Editing an antibody Fv against GspB

The target is a type II secretion system protein GspB C-terminal domain-containing protein from Sphaerotilaceae.

Target sequence: MPRLAELPDSTRRDLPKLAISGSVYSDDPASRFVMINGEVMREGARLGPELVLEHIGPRELVLRFRGQRYRQPI

Starting heavy and light chains, each numbered sequentially: VH: QVQLQESGPGLVKPSETLSVTCTVSGGSSSDVYVNEGWIRQPPGKGLEWIGSILHDGSTNYNPSLKSRVTISVDTSKNQFSLKLSSVTAADTAVYYCARMAVRFRERGGRPTIIVEHHWGQGTLVTVSS VL: DIQMTQSPSTLSASVGDSVTITCRASQSIGKSLAWYQQKPGKAPKLLIYKASTLESGVPSRFSGSGSGTEFTLTISSLQPDDFATYYCQQMYDGLITFGQGTKLEIK

In silico complex, binder last:
């Protein structure tokens, strides 16, 4: 699974801004969230028309943009 | 239940540092994320965000005030504070503290996310000779 | 800096009316917008966040809509308690900007 920096430049230009300001991790997925653009976001949240927050890890997120999964540090 | 109360001198001389402290009562150890901030309102005018301190201790400041603003936390006293240096009459305002907290609430064995927002009552600080 | 412009600055209406307040952002902010109500001598009260999500305890006659640069707050069937000043607030990019406010007055 590629990191954000490993995505093609054209793909990266189309990504919406994600201002991450904190997260809470737990072994129970129902107890996870990340603060994005001032809002609480859970696994499965839509962050844009083509962008889904798929997984919240302890140090990184897994996102899906136009069907492509990638990982991003928190 | 959470309550916020601002305290500080009501009068500050020009060129000095304005200092206001917010005391948080009723905060919970179950809060898993906290963001605290300062907003001001000159009499008869609109709201202006000054800055916030995030859960990890990092700060975000209004770019127009950034060179004069410091926000800090004293967890042992359940307080967070604003310092605004080199004040002028334009800094006369009601100063509000605000707090956003996130916690989990279990219902039927599944946690839900509760986000709470609280504001203090505001305190007027006048900058005058 | 993201600028937030509210219109109108003042709005006169009667109990039972429906009113709409508009907020425009100088650049796209997605849905990172909140609405606040403030009565004289009191702190602002959060009504709506994420552009359209109602805060707990806020009556359903309040509604918000919009995304990108154009947002509205609608208050249907105005009650006496609704005459106040309303502010929009963006929180995109970790900075916070308020609109200049809309004073809703009894006609």

All structures and binding effects described here come from computational prediction, and none from laboratory measurement.

The first variant takes the starting design as its template and changes heavy tyrosine 33 to arginine and light tyrosine 92 to phenylalanine. Basically, the pair pushes predicted binding sharply downward. In the template, heavy Tyr33 hydrogen-bonds to the backbone of target Ser21 and rests against target Phe33 and Met35, while light Tyr92 meets target Lys17 and Asn37. The variant cannot be placed reliably. A charge may suit that hydrophobic patch poorly, but neither edit can be blamed alone.

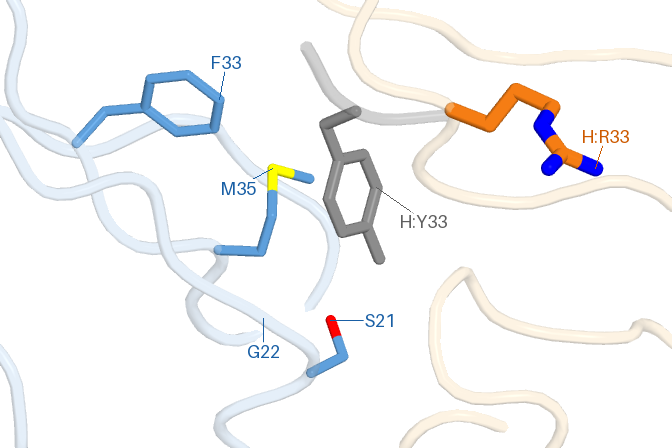
Heavy tyrosine 33 to arginine, overlaid on the template pose near target Ser21, Phe33 and Met35, with the old side chain gray, the new one orange and target residues blue. Throughout, dashed lines are the polar contacts of just the one model drawn; the discussion ignores those that don't recur across predictions.

The heavy valine 32 to phenylalanine variant loses much of its predicted affinity. Valine fits against target Val24 and Phe33, whereas phenylalanine yields no dependable binding arrangement. The ring is plausibly too large for the space.

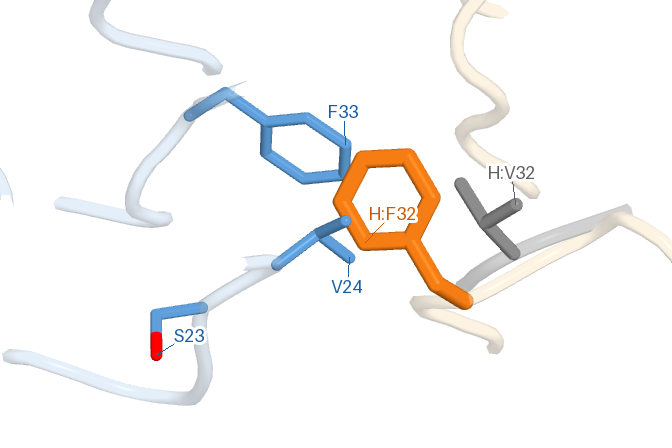
Heavy valine 32 to phenylalanine, overlaid on the template pose near target Val24 and Phe33.

Changing heavy valine 102 to isoleucine in CDR-H3 has a roughly neutral influence on modelled binding. The longer side chain keeps target Phe33 and also reaches target Met35 and Val40, but heavy Met100 loses its own contact with Met35. These shifts may cancel, and the template stands.

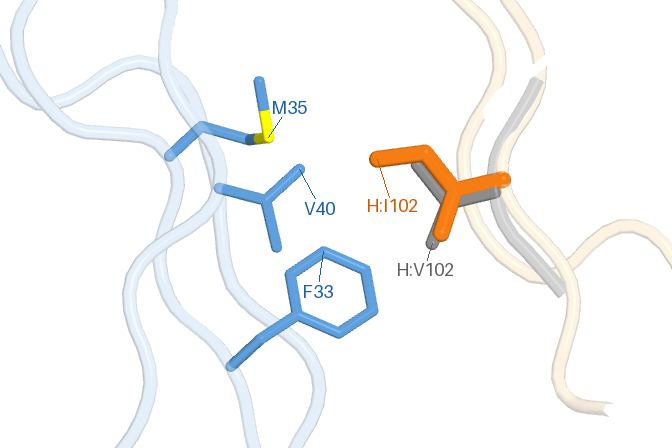
Heavy valine 102 to isoleucine, with target Phe33, Met35 and Val40.

Changing light aspartate 93 to histidine pushes predicted binding downward. Aspartate grazes target Ala19 and Asn37, while histidine settles against target Lys17 and Ala19. However, heavy Tyr33 and Leu54 lose their packing with target Ser21, which may outweigh the local gain.

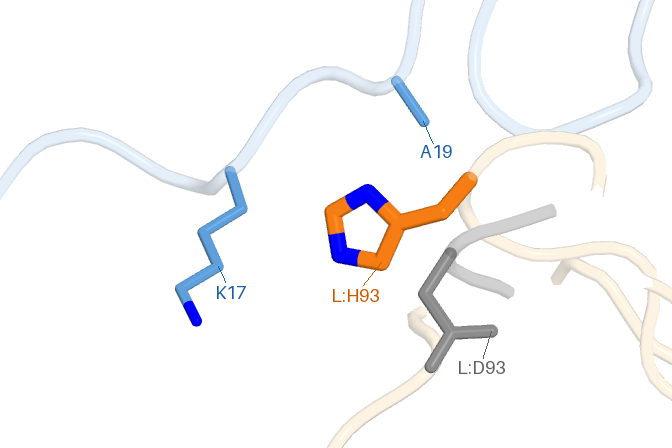
Light aspartate 93 to histidine, with target Lys17 and Ala19.

The light tyrosine 49 to lysine variant keeps about the same computed affinity. This framework tyrosine only brushes target Glu39, and lysine finds no lasting partner despite its complementary charge. The edit is not retained.

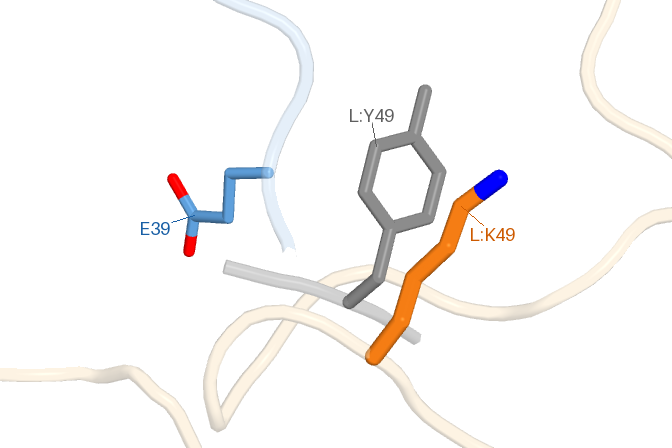
Light tyrosine 49 to lysine, with target Glu39.

Changing light glycine 94 to asparagine within CDR-L3 is predicted to favor binding. Glycine hardly reaches target Ala19. Asparagine lies against it and hydrogen-bonds to the backbone of target Ile20, suggesting that a short amide suits this spot. This variant becomes the template.

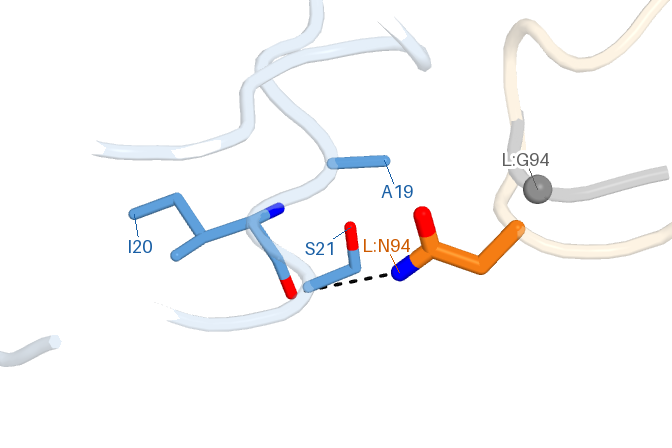
Light glycine 94 to asparagine, with target Ala19, Ile20 and Ser21.

Basically, changing light glycine 30 to phenylalanine pushes modelled binding upward. Glycine offers no stable contact from CDR-L1, whereas the ring lies along the target loop of Arg46, Leu47, Gly48 and Pro49. Covering this unused surface probably explains the gain. The edit joins light Asn94 in the template.

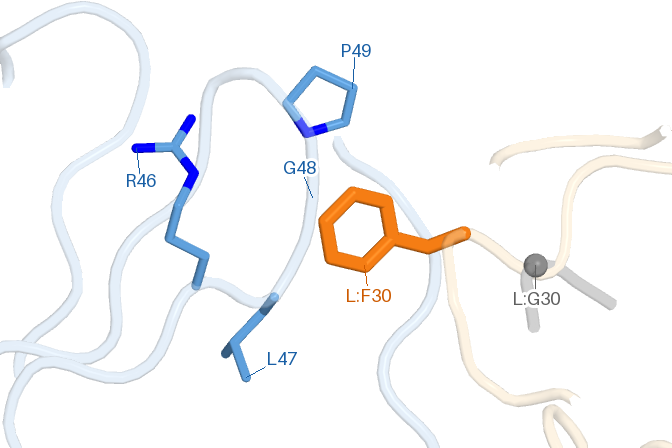
Light glycine 30 to phenylalanine, with target Arg46 through Pro49.

The heavy isoleucine 113 to histidine variant suffers a large loss of predicted affinity. Isoleucine sits among target Phe33, Val40 and Arg42. Histidine adds hydrogen bonds to target Arg42 and the Ser31 backbone but gives up Val40, while heavy Met100 and Phe104 lose target Met35 and Phe33, respectively. New polar bonds apparently fail to repay the lost hydrophobic packing.

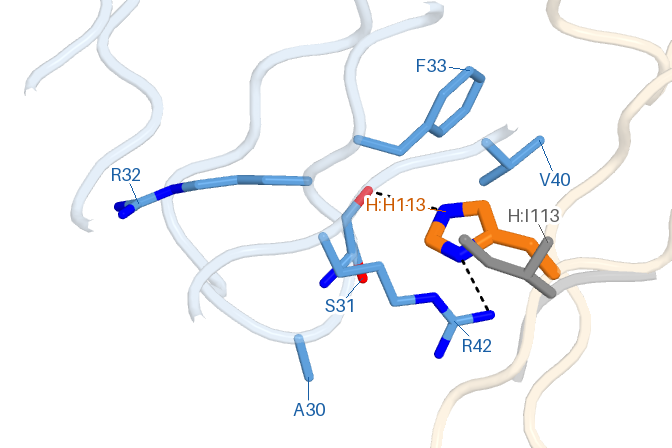
Heavy isoleucine 113 to histidine, with target Ser31, Phe33, Val40 and Arg42.

Changing light asparagine 94 to isoleucine strongly disfavors computed binding. In the current template, asparagine only skims target Ala19, Ile20, Ser21 and Gly38, and isoleucine skims just Ala19 and Ser21. Light Ser32 and Lys50 also lose their hydrogen bonds to the target backbone at Asn37 and Val40. The branched, nonpolar side chain may unsettle the surrounding interface.

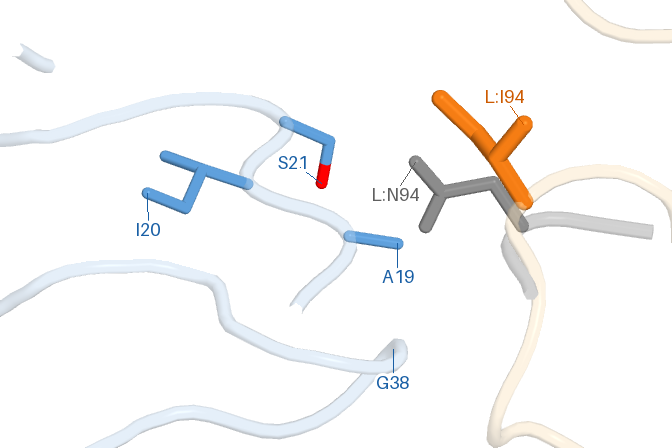
Light asparagine 94 to isoleucine, with target Ala19, Ile20, Ser21 and Gly38.

Changing heavy valine 32 to isoleucine drives predicted binding steeply downward. Both side chains contact target Val24 and Phe33, so the contacts do not explain the drop. Taken with the phenylalanine result, it suggests little room beyond valine.

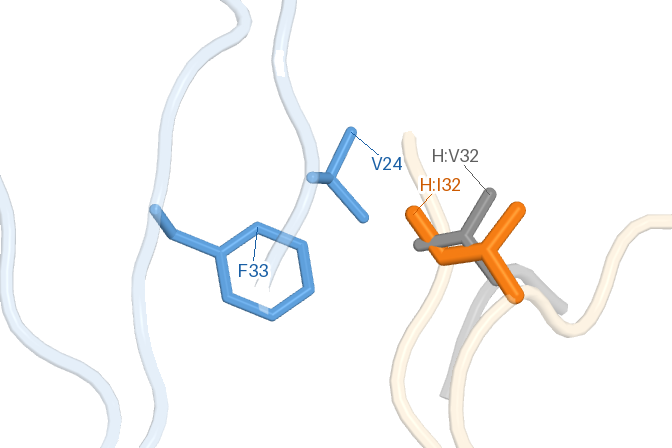
Heavy valine 32 to isoleucine, with target Val24 and Phe33.

The light serine 32 to glutamate variant loses a great deal of modelled affinity. Serine hydrogen-bonds to the backbone of target Asn37. Glutamate touches that residue without the bond and brings a negative charge close to target Glu39. Repulsion likely contributes to the loss and to an accompanying shift in the binder's position.

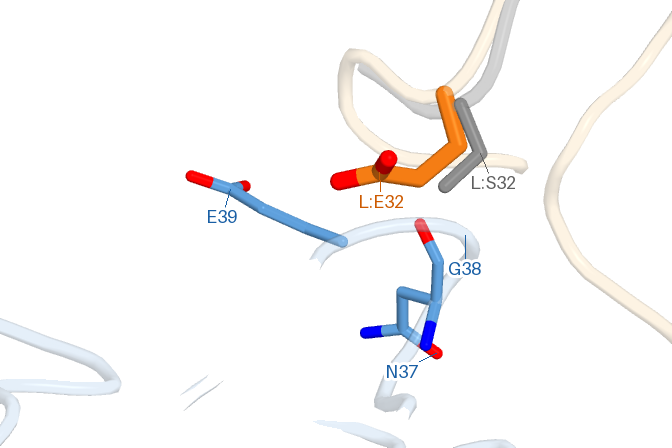
Light serine 32 to glutamate near target Asn37 and Glu39, with the template overlaid on the new pose.

Changing light tyrosine 92 to tryptophan together with light asparagine 94 to serine strongly disfavors predicted binding. Tyrosine hydrogen-bonds to the backbone of target Lys17 and, through its own backbone, to target Asn37. Tryptophan trades these bonds for contact with target Pro16, while serine keeps only a faint touch on target Ala19. Either edit could be responsible.

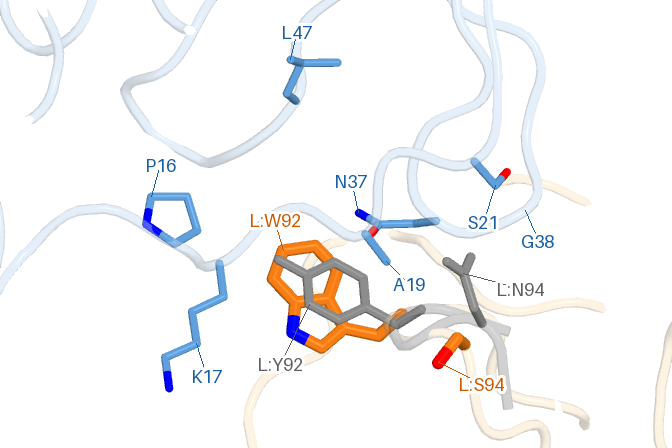
Light tyrosine 92 to tryptophan and asparagine 94 to serine, with target Pro16, Lys17, Ala19 and Asn37.

Changing heavy leucine 54 to phenylalanine together with light lysine 50 to arginine pushes computed binding upward. Heavy position 54 contacts target Ser21 either way. Light Lys50 lies against target Glu39 and bonds to the target backbone at Val40, whereas arginine forms a salt bridge with Glu39, contacts target Met41 and bonds to the backbone of target Arg46. Its broad charged group offers a plausible explanation, although the edits are not tested separately. Both enter the template.

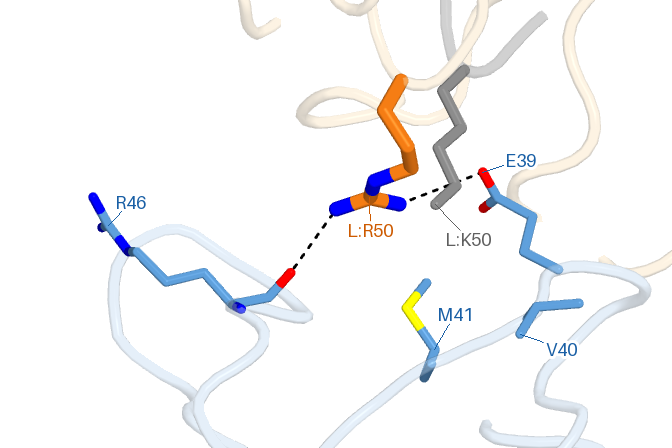
Light lysine 50 to arginine, with target Glu39, Val40, Met41 and Arg46.

The variant combining heavy phenylalanine 54 to isoleucine and light phenylalanine 30 to isoleucine loses predicted affinity heavily. Firm contact with target Ser21 fades at the heavy position, coverage of the target's Arg46 to Pro49 loop shrinks to a graze of Leu47 at the light position, and the binder shifts. Isoleucine seems to lack the reach of the rings, though each edit's share is unknown.

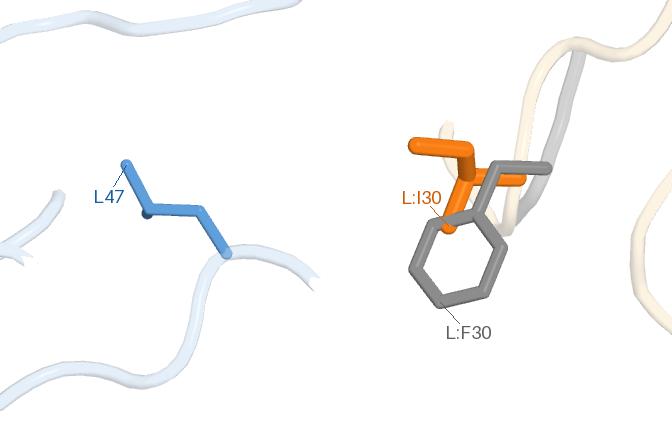
Light phenylalanine 30 to isoleucine near target Leu47, with the template overlaid on the new pose.

Changing light phenylalanine 30 to valine along with light tyrosine 92 to leucine greatly disfavors modelled binding. Valine has no hold on the target loop that the ring covers, and leucine loses the backbone hydrogen bond to target Asn37. Both losses may contribute.

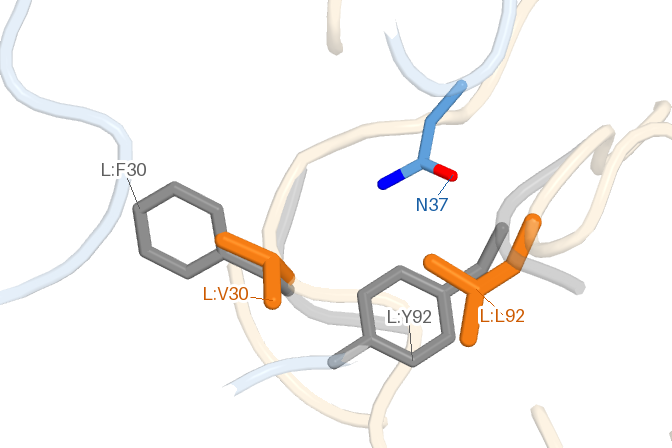
Light phenylalanine 30 to valine and tyrosine 92 to leucine, with target Asn37 and the template overlaid on the new pose.

Changing light asparagine 94 to glutamine pushes predicted binding downward. Both amides contact target Ala19 and Asn37, so the local contacts offer no explanation, although heavy Met100 loses target Val40 elsewhere. The extra length may simply fit less well.

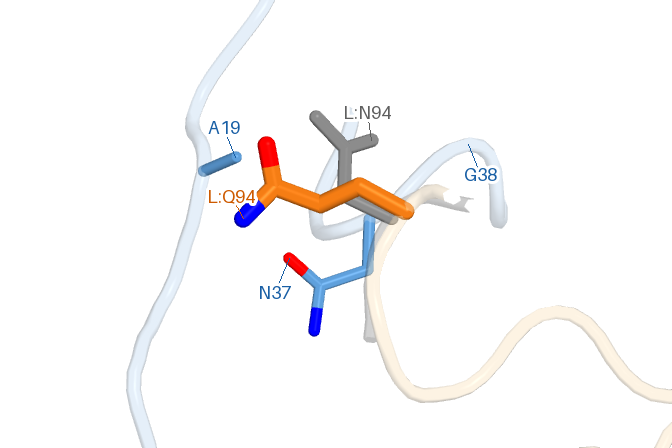
Light asparagine 94 to glutamine, with target Ala19, Asn37 and Gly38.

The best design overall carries heavy Phe54 and light Phe30, Arg50 and Asn94. It is predicted to bind far better than the starting design, and its interface is modelled with confidence.

Final sequence: VH: QVQLQESGPGLVKPSETLSVTCTVSGGSSSDVYVNEGWIRQPPGKGLEWIGSIFHDGSTNYNPSLKSRVTISVDTSKNQFSLKLSSVTAADTAVYYCARMAVRFRERGGRPTIIVEHHWGQGTLVTVSS VL: DIQMTQSPSTLSASVGDSVTITCRASQSIFKSLAWYQQKPGKAPKLLIYRASTLESGVPSRFSGSGSGTEFTLTISSLQPDDFATYYCQQMYDNLITFGQGTKLEIK

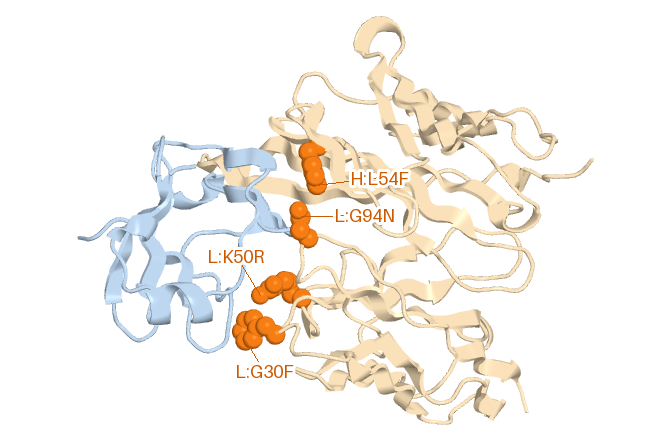
The whole final complex, with the target pale blue, the binder pale orange and side chains that differ from the start as orange spheres.

The predictions favor a heavy chain that covers target Val24, Phe33, Met35 and Val40 with closely fitted, largely hydrophobic side chains: Val32, Tyr33, Met100, Val102, Phe104, Ile113 and Val115. Heavy position 102 tolerates isoleucine, but enlarging heavy Val32 or putting histidine at heavy position 113 is costly. Heavy Tyr33 also hydrogen-bonds to target Ser21, against which heavy Phe54 rests.

On the light chain, they favor an aromatic ring at position 30 for the target's Arg46 to Pro49 loop, and asparagine at 94 over glycine, isoleucine or glutamine. Target Glu39 is well matched by a small, neutral light Ser32 and a positive light Arg50, while light Tyr92 holds target Asn37. Support for heavy Tyr33 and Phe54 and light Arg50 and Tyr92 comes only from paired edits. In general, the predictions advise against placing negative charge beside target Glu39, shrinking the contacting rings, or trading hydrophobic fit for extra hydrogen bonds.